Side-chain swaps in a minibinder against a Clostridium DUF2442 domain-containing protein

A phenylalanine on one of the target's helices stood out at the binding site, in a nonpolar patch bordered by serines, an asparagine and a histidine. The target was a DUF2442 domain-containing protein from Clostridium, possibly just one domain of it, and the binder was a helical minibinder of 93 residues. All structures and binding outcomes here were computed, not measured.

Target sequence: MNKDVYDSNVKLNIPVKVIPLENYHLYIEYEDGKTINFDMNSFLNHPLFKPLKEKAFFDLVQINGSSISWPNDIDICADSLYEFIK

Starting binder: SGDKKVKAYMKEARKSKRMIELMKAWADAFDRLNNGDEAAEKEADRISDEMFNLAKSLLAEDIKDMSDEDKERMLFRVVTNLHVVAPLEFKQN

A model of the two together, with the target as the first chain:
């Protein structure tokens, strides 16, 4: 990897709010004011995300730095979702 | 946290034509799994393992000074985020 890629040239879209919604959707608001309603249903069969099938556990989502995260080191870089804002 | 590193390493890994092929294969297998094709689970696992091993090879120099635990954690985060992005990018329909 080029040594200057992950330093000065990387910009992250930073989440400022995450709200667990019905039917395993997430409302995510970014610091630039843009929002998404992200559907996690299609990811619940991923081995890392299977615990999220329990709604009470899904509802524990919170912002952790620039990630959205759940207990037990389950996290997603919120920047990875930004490009799919509808 | 190392989120900037994760994004940079995802970008570096995506320069590999093989990684792009694996991401497309992952998106397809994961979609079939979500539509009830139980055989796709083993296929998705094999693709995931190959994505992890390829990422480890592609990023070896960049992560060489990390502890073995930190290497695995970083590679896991990179590959997990590639698993998330791939269906969104390649299998939106």
């Amino acid at each position: 990897m080029n040594k200057d890629v992950y330093d000065s040239n990387v910009k992250l879209n930073i989440p400022v709010k995450v709200i667990p919604l019905e039917n395993y959707h997430l409302y995510i608001e970014y610091e630039d004011g843009k929002t998404i309603n992200f559907d996690m249903n299609s990811f619940l069969n991923h081995p890392l995300f299977k615990p999220l099938k329990e709604k009470a556990f899904f509802d524990l989502v919170q912002i952790n730095g620039s990630s959205i995260s759940w207990p037990n080191d389950i996290d997603i870089c919120a920047d990875s979702l930004y490009e799919f804002i509808k | 946290s190392g989120d900037k590193k994760v994004k940079a390493y995802m970008k570096e890994a995506r320069k590999s034509k093989r990684m792009i092929e694996l991401m497309k294969a992952w998106a397809d297998a994961f979609d079939r799994l979500n539509n009830g094709d139980e055989a796709a689970e083993k296929e998705a696992d094999r693709i995931s393992d190959e994505m992890f091993n390829l990422a480890k090879s592609l990023l070896a120099e960049d992560i060489k000074d990390m502890s073995d635990e930190d290497k695995e954690r970083m590679l896991f985060r990179v590959v997990t985020n590639l698993h998330v992005v791939a269906p969104l990018e390649f299998k939106q329909n």

Step 1. The swap D3->L replaced an aspartate in the binder's first helix that hydrogen-bonded to target S66 and S67 and rested against C77. Predicted affinity decreased, and the swap was dropped. Leucine still lay against both serines but formed no hydrogen bonds with them. This hydroxyl-rich spot probably needed a polar partner more than it needed extra nonpolar surface.

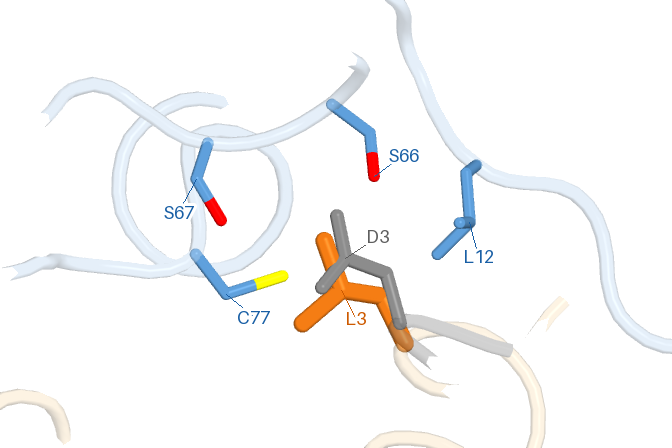
D3->L near target S66, S67 and C77, with the old side chain in gray, the new one in orange and target residues in blue. The close-ups each come from a single predicted structure, whose polar contacts are dashed; the text counts only contacts that most of the models share.

Step 2. F30->K, D62->Q and L88->F were made together. Binder F30, in helix 2, lay across target S42, F43, N45 and H46. D62, in helix 3, had no lasting contact, and L88, in helix 4, met target F38, F43 and F84. The modelled interaction got much weaker, so the starting design stood. Lysine bonded to the S42 backbone but left N45 and H46, and binder N34 lost its hydrogen bond to N45. F88 added target I85, while Q62 stayed free. Losing the ring at position 30 was a plausible cause, though not an isolated one.

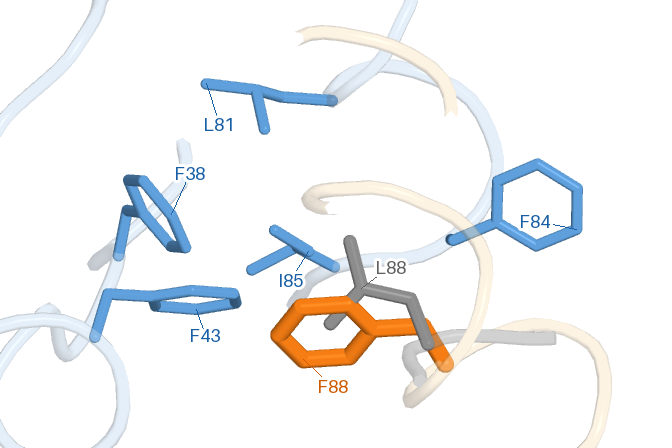
L88->F with target F38, F43, F84 and I85.

Step 3. L33->Y changed a helix 2 leucine that leaned on target N45. Predicted affinity increased, and this became the best design so far. Tyrosine touched the same asparagine, while binder F30 and N34 no longer pressed against target S42 and V84 drew away from F43. A ring with a polar tip may have suited the asparagine's amide better, but the contacts did not clearly explain the gain.

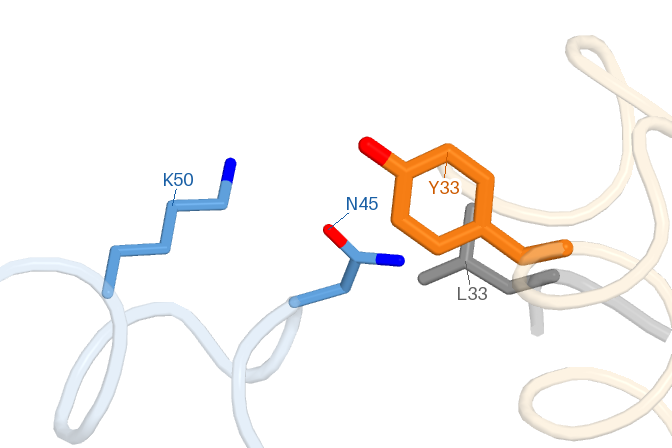
L33->Y with target N45 and K50.

Step 4. With Y33 in place, E12->K reversed a charge in helix 1 at a position with no stable target contact. Predicted affinity was essentially unchanged, and E12 was retained. Lysine found no partner either, which probably explained why the charge mattered so little.

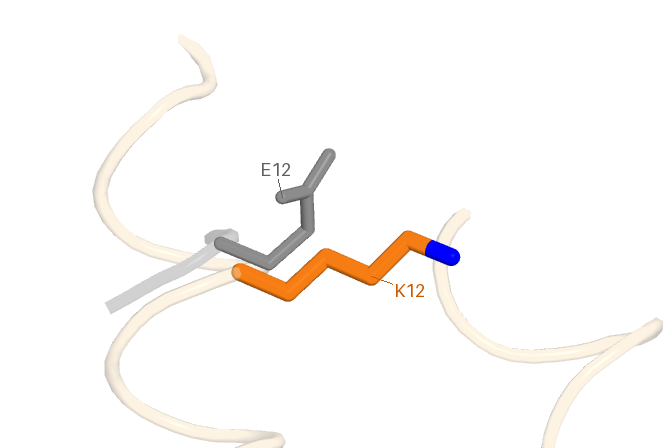
E12->K, with no target residue near enough to be drawn.

Step 5. This step combined S1->M at the binder's free tip, A8->H in helix 1 and N81->R in helix 4. A8 only grazed target V10, whereas N81 hydrogen-bonded to target S80 and the backbone of C77. The set was computed to be unfavorable and was discarded. M1 stayed free and H8 reached target Y6. R81 traded its hydrogen bonds for a salt bridge to D75, and its helix neighbours F76, R77 and V84 lost their contacts with target L48, S67 and I76, respectively. The long arginine may have unseated helix 4 where a short amide had fitted.

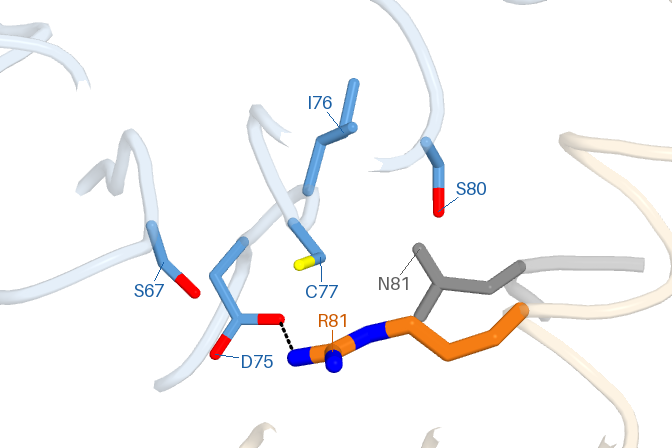
N81->R with target D75, C77 and S80.

Step 6. F30->M, L88->Y and E89->D altered helices 2 and 4. In the best design so far, F30 covered target F43, N45 and H46, L88 touched F38 and F84, and E89 lay along F84. Predicted affinity was lower, and none was kept. M30 held only N45, Y88 exchanged F38 for E83, and D89 sat close to that same acidic target residue. Lost aromatic packing and charge repulsion could both have contributed.

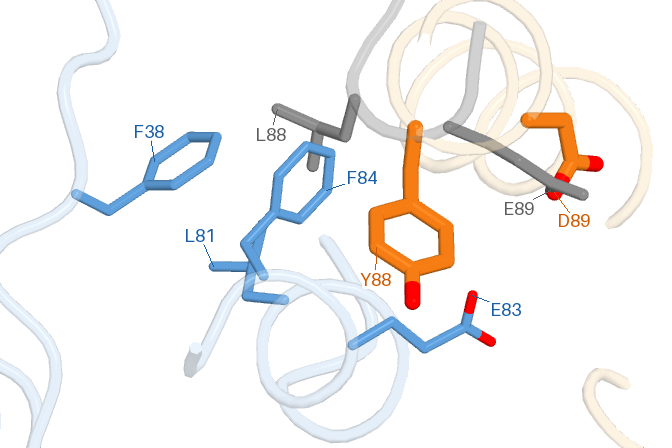
L88->Y and E89->D with target F38, E83 and F84.

Step 7. The swaps were K4->E in helix 1, with N81->D and V84->A in helix 4. K4 had rested on target V10 and L12, N81 had bonded to C77 and S80, and V84 had sat against F49 and I76. Predicted affinity decreased sharply, and the variant was set aside. It could not be placed reliably on the target, so its contacts offered no explanation. In principle, added negative charge would suit this acidic face poorly, and alanine would fill less of the nonpolar patch.

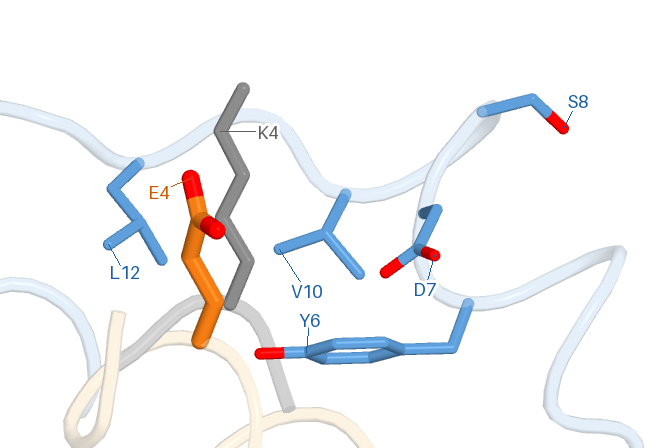
K4->E with target Y6, D7, V10 and L12.

Step 8. R73->H, R77->S and V85->I all fell in helix 4. R73 brushed target D73, R77 formed a hydrogen bond to S67 and a salt bridge to D75, and V85 touched S80 and F84. The modelled interaction got weaker, leaving the best design so far unchanged. Neither H73 nor S77 held on to the target, and binder V84 lost I76, while I85 kept the valine's partners. The missing polar links of R77 seemed the likeliest cost.

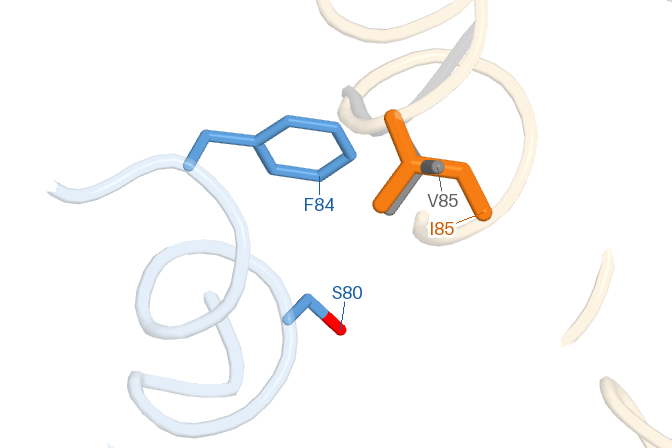
V85->I with target S80 and F84.

Step 9. D3->K came with N34->E and L88->F. D3 had bonded to target S66 and S67, N34 in helix 2 to N45 and the S42 backbone, and L88 had touched F38 and F84. The combination was computed to be strongly unfavorable and was dropped. K3 gained a salt bridge to target D75, and F88 added F43 and I85. However, the hydrogen bonds at positions 3 and 34 disappeared, as did the one from binder R77 to S67. The new contacts apparently could not make up for that polar network.

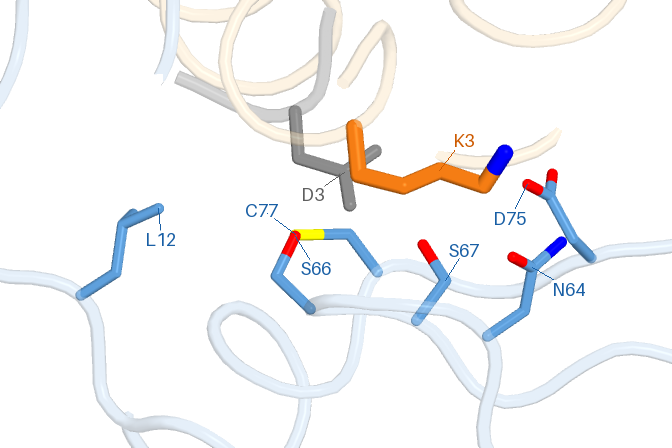
D3->K with target S66, S67 and D75.

Step 10. K7->P and Y9->N in helix 1 were joined by N34->Q. K7 stretched over target V10 and L12, bonded to the K11 backbone and paired with D79. Y9 had no lasting contact, and N34 bonded to S42 and N45. Predicted affinity came out lower, so the swaps were not carried forward. Q34 preserved the amide's hydrogen bonds and N9 stayed free, but P7 touched only L12 and C77. The salt bridge from binder E41 to target K50 also went. Proline was the main suspect, since it removed the charge and tends to disrupt helices.

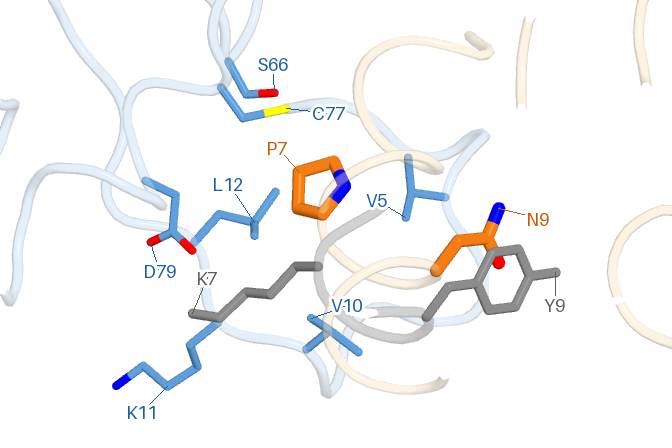
K7->P and Y9->N with target V10, K11, L12 and D79.

Step 11. F30->N, on its own, replaced the ring lying over target F43, N45 and H46 with a small amide. The modelled interaction got weaker, and F30 stayed. Asparagine hydrogen-bonded to the S42 backbone but gave up the ring's packing. This suggested that broad coverage was worth more here than an added hydrogen bond.

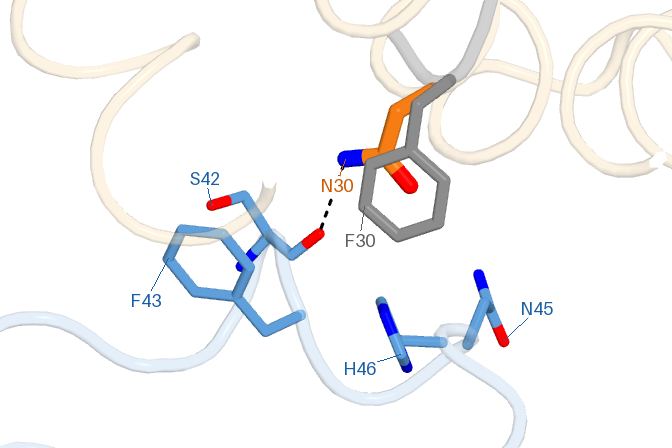
F30->N with target S42, F43, N45 and H46.

Step 12. D3->H, K5->Y and Y33->T changed the aspartate bonded to target S66 and S67, a helix 1 lysine against Y6, and the tyrosine on N45. Predicted affinity was far lower, and the set was discarded. H3 bonded to the N64 backbone instead of the serines, Y5 remained on Y6, and T33 no longer reached the target. Binder R77 and N81 also lost their bonds to S67 and S80. The changes at positions 3 and 33 probably both hurt, in line with steps 1 and 3.

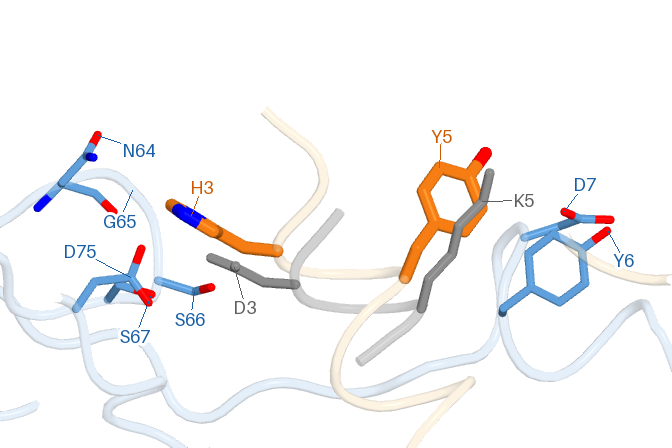
D3->H and K5->Y with target Y6, N64, S66 and S67.

Step 13. L88->M put a more flexible nonpolar chain where leucine met target F38 and F84. Predicted affinity held about level, and leucine was kept. Methionine stayed on F84 but let go of F38, which suggested that the F38 contact was not essential.

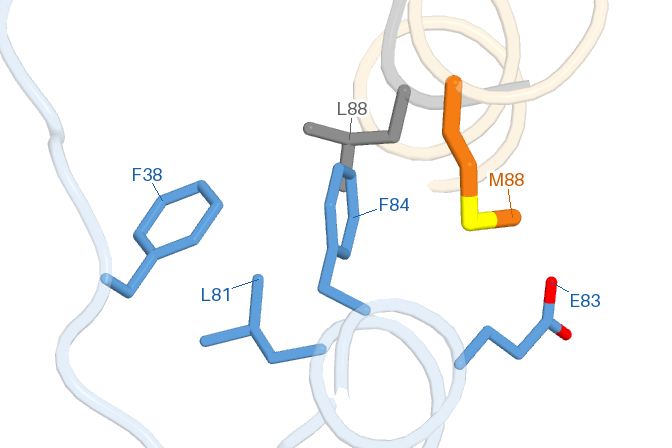
L88->M with target F38, L81 and F84.

Step 14. K5->N shortened and neutralized the lysine lying against target Y6. The modelled interaction was about as strong as before, and the swap was not adopted. Asparagine only skimmed Y6, so close contact there probably contributed little.

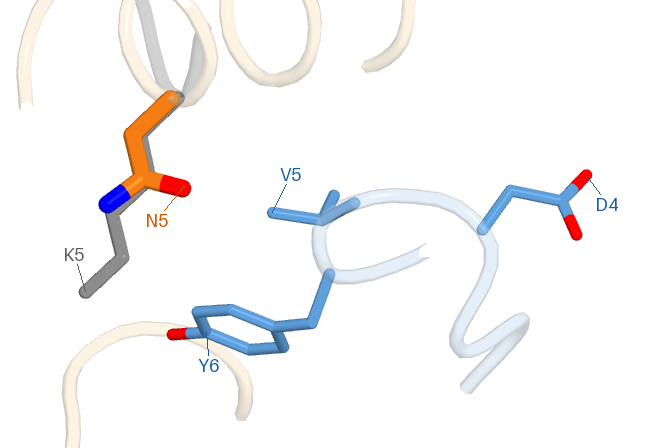
K5->N with target D4, V5 and Y6.

Step 15. K7->R, F30->W and L88->M each stayed within a chemical class. K7 had engaged target V10, K11, L12 and D79; F30 had covered F43, N45 and H46; and L88 had met F38 and F84. Together they were computed to be unfavorable and were dropped. R7 formed salt bridges to D79 and E83 but left V10 and the K11 backbone. W30 bonded to the S42 backbone but lost F43, while M88 kept the leucine's partners. Binder N34, E41 and R77 lost polar links to N45, K50 and S67, despite some new contacts elsewhere. Since L88->M alone had been neutral, the larger side chains at 7 or 30 were the likelier cause.

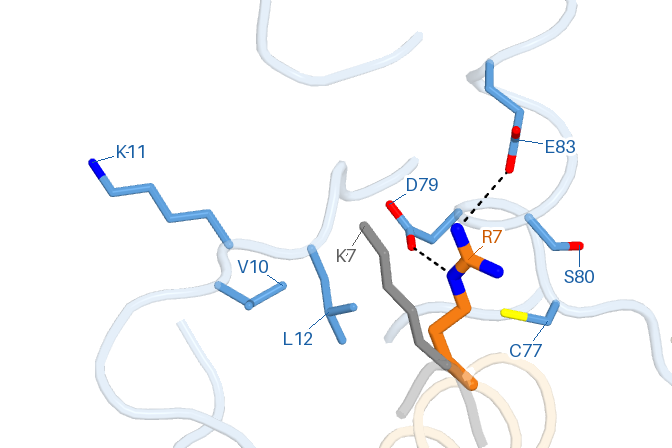
K7->R with target V10, K11, L12, D79 and E83.

Step 16. E69->A, V84->I and P87->Y were all in helix 4. E69 had no stable contact, V84 sat against target F49 and I76, and P87 touched F43. The modelled interaction got stronger, and all three swaps joined Y33 in the best design so far. A69 stayed free, I84 added F43 to the valine's partners, and Y87 lay over both S42 and F43. Fuller packing around F43 was a likely reason, and removing a proline may have steadied the helix, but no single swap could be credited.

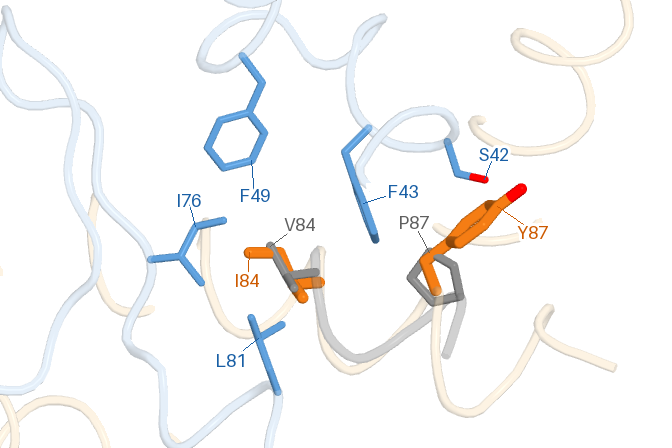
V84->I and P87->Y with target S42, F43, F49 and I76.

Step 17. R73->K replaced an arginine that, in the updated design, lay against target D73 and formed a salt bridge with D75. Predicted affinity hardly moved, and R73 remained. Lysine made no lasting contact, so this bridge seemed dispensable, perhaps because binder R77 also paired with D75.

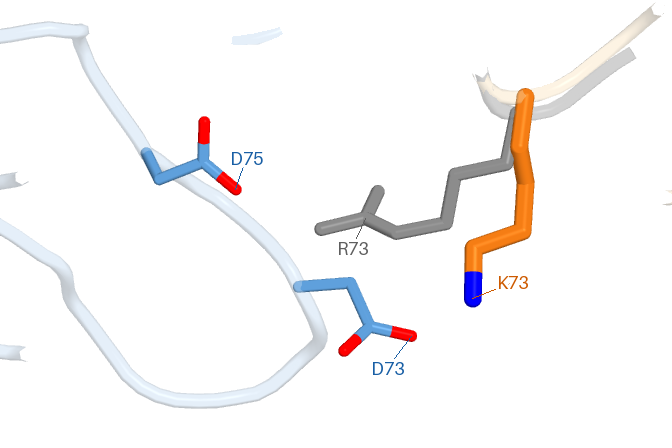
R73->K with target D73 and D75.

Step 18. K4->M and K7->Y were combined with Q92->Y in the binder's tail. Both lysines rested on target V10 and L12, with K7 also linked to K11 and D79, and Q92 had no steady partner. Predicted affinity decreased, and the swaps were left out. M4 and Y7 kept L12 but lost V10, and Y92 just grazed F84. Y7 still touched D79 but lacked the salt bridge and the backbone hydrogen bond. Lysine's long nonpolar stem and charged tip probably suited this mixed surface better.

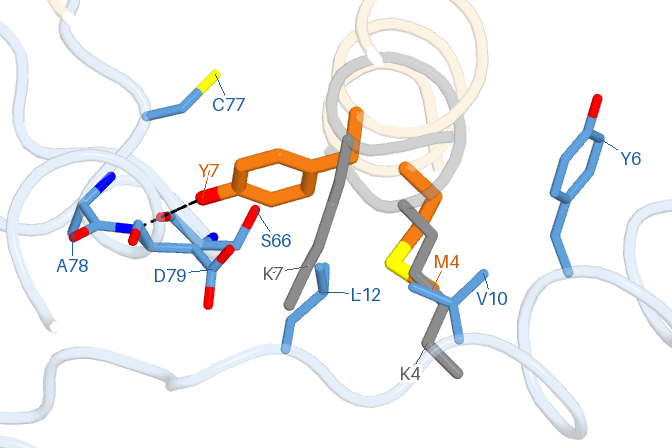
K7->Y and K4->M with target V10, L12 and D79.

Step 19. E12->M, F30->L and D62->G were spread over three helices. E12 was free, F30 covered target F43, N45 and H46, and D62 now touched target K3. The modelled interaction became far weaker, and the variant was discarded. M12 reached Y6, G62 lost contact, and L30 only brushed S42, F43 and H46. Binder W26 gained a hydrogen bond to H46 as H83 lost its own, and D3 stopped bonding to S67. Leucine seemed a poor substitute for the ring, although glycine could also have loosened helix 3.

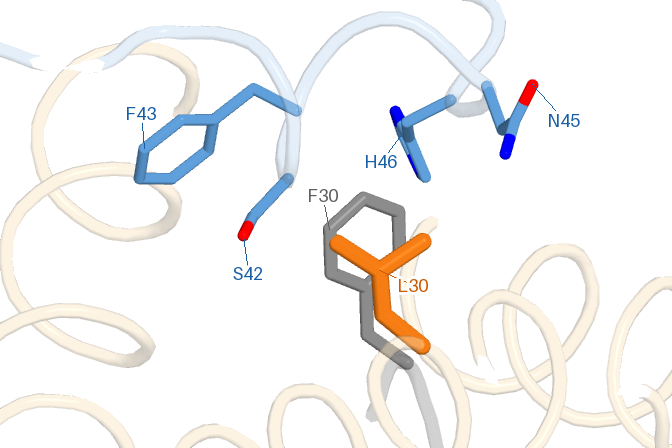
F30->L with target S42, F43, N45 and H46.

The best design overall came from step 16 and carried L33->Y, E69->A, V84->I and P87->Y. Its predicted affinity was much higher than that of the starting binder, and its interface was modelled with confidence.

Final binder: SGDKKVKAYMKEARKSKRMIELMKAWADAFDRYNNGDEAAEKEADRISDEMFNLAKSLLAEDIKDMSDADKERMLFRVVTNLHIVAYLEFKQN

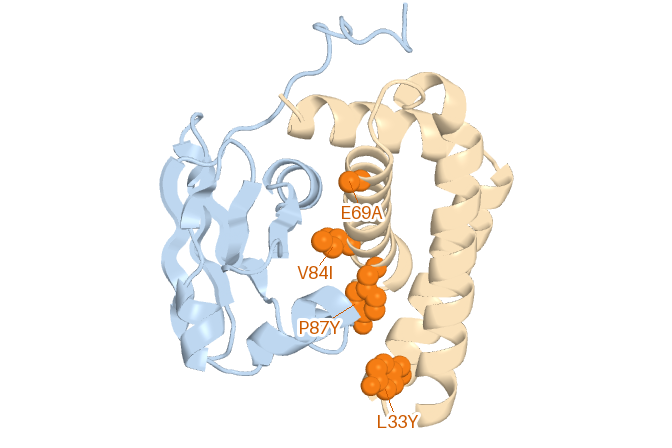
The whole final complex, with the target in pale blue, the binder in pale orange and the side chains that differ from the start as orange spheres.

The predictions favored a binder that covered target F43 and its neighbours with large, well-fitting side chains. That meant phenylalanine at binder position 30, tyrosine at 33 against target N45, and isoleucine at 84 with tyrosine at 87, a pair tested only together. Position 88, against target F84, accepted leucine or methionine. Around this patch, the favored design kept specific polar partners: aspartate at 3 for target S66 and S67, lysine at 7 for D79 and the K11 backbone, an amide at 34 for S42 and N45, arginine at 77 for S67 and D75, and asparagine at 81 for C77 and S80. Of these polar positions, only 3 was tested alone.

Single swaps at binder positions 5, 12 and 73 made little predicted difference. The changes to avoid were replacing D3 or F30 and, on the less direct evidence of combined swaps, shortening Y33, putting proline or glycine into a helix, or bringing an acid close to target E83. Variants that gained a salt bridge while losing established hydrogen bonds consistently had lower predicted affinity, so the predictions favored filling out the packing around F43 with the polar network left intact.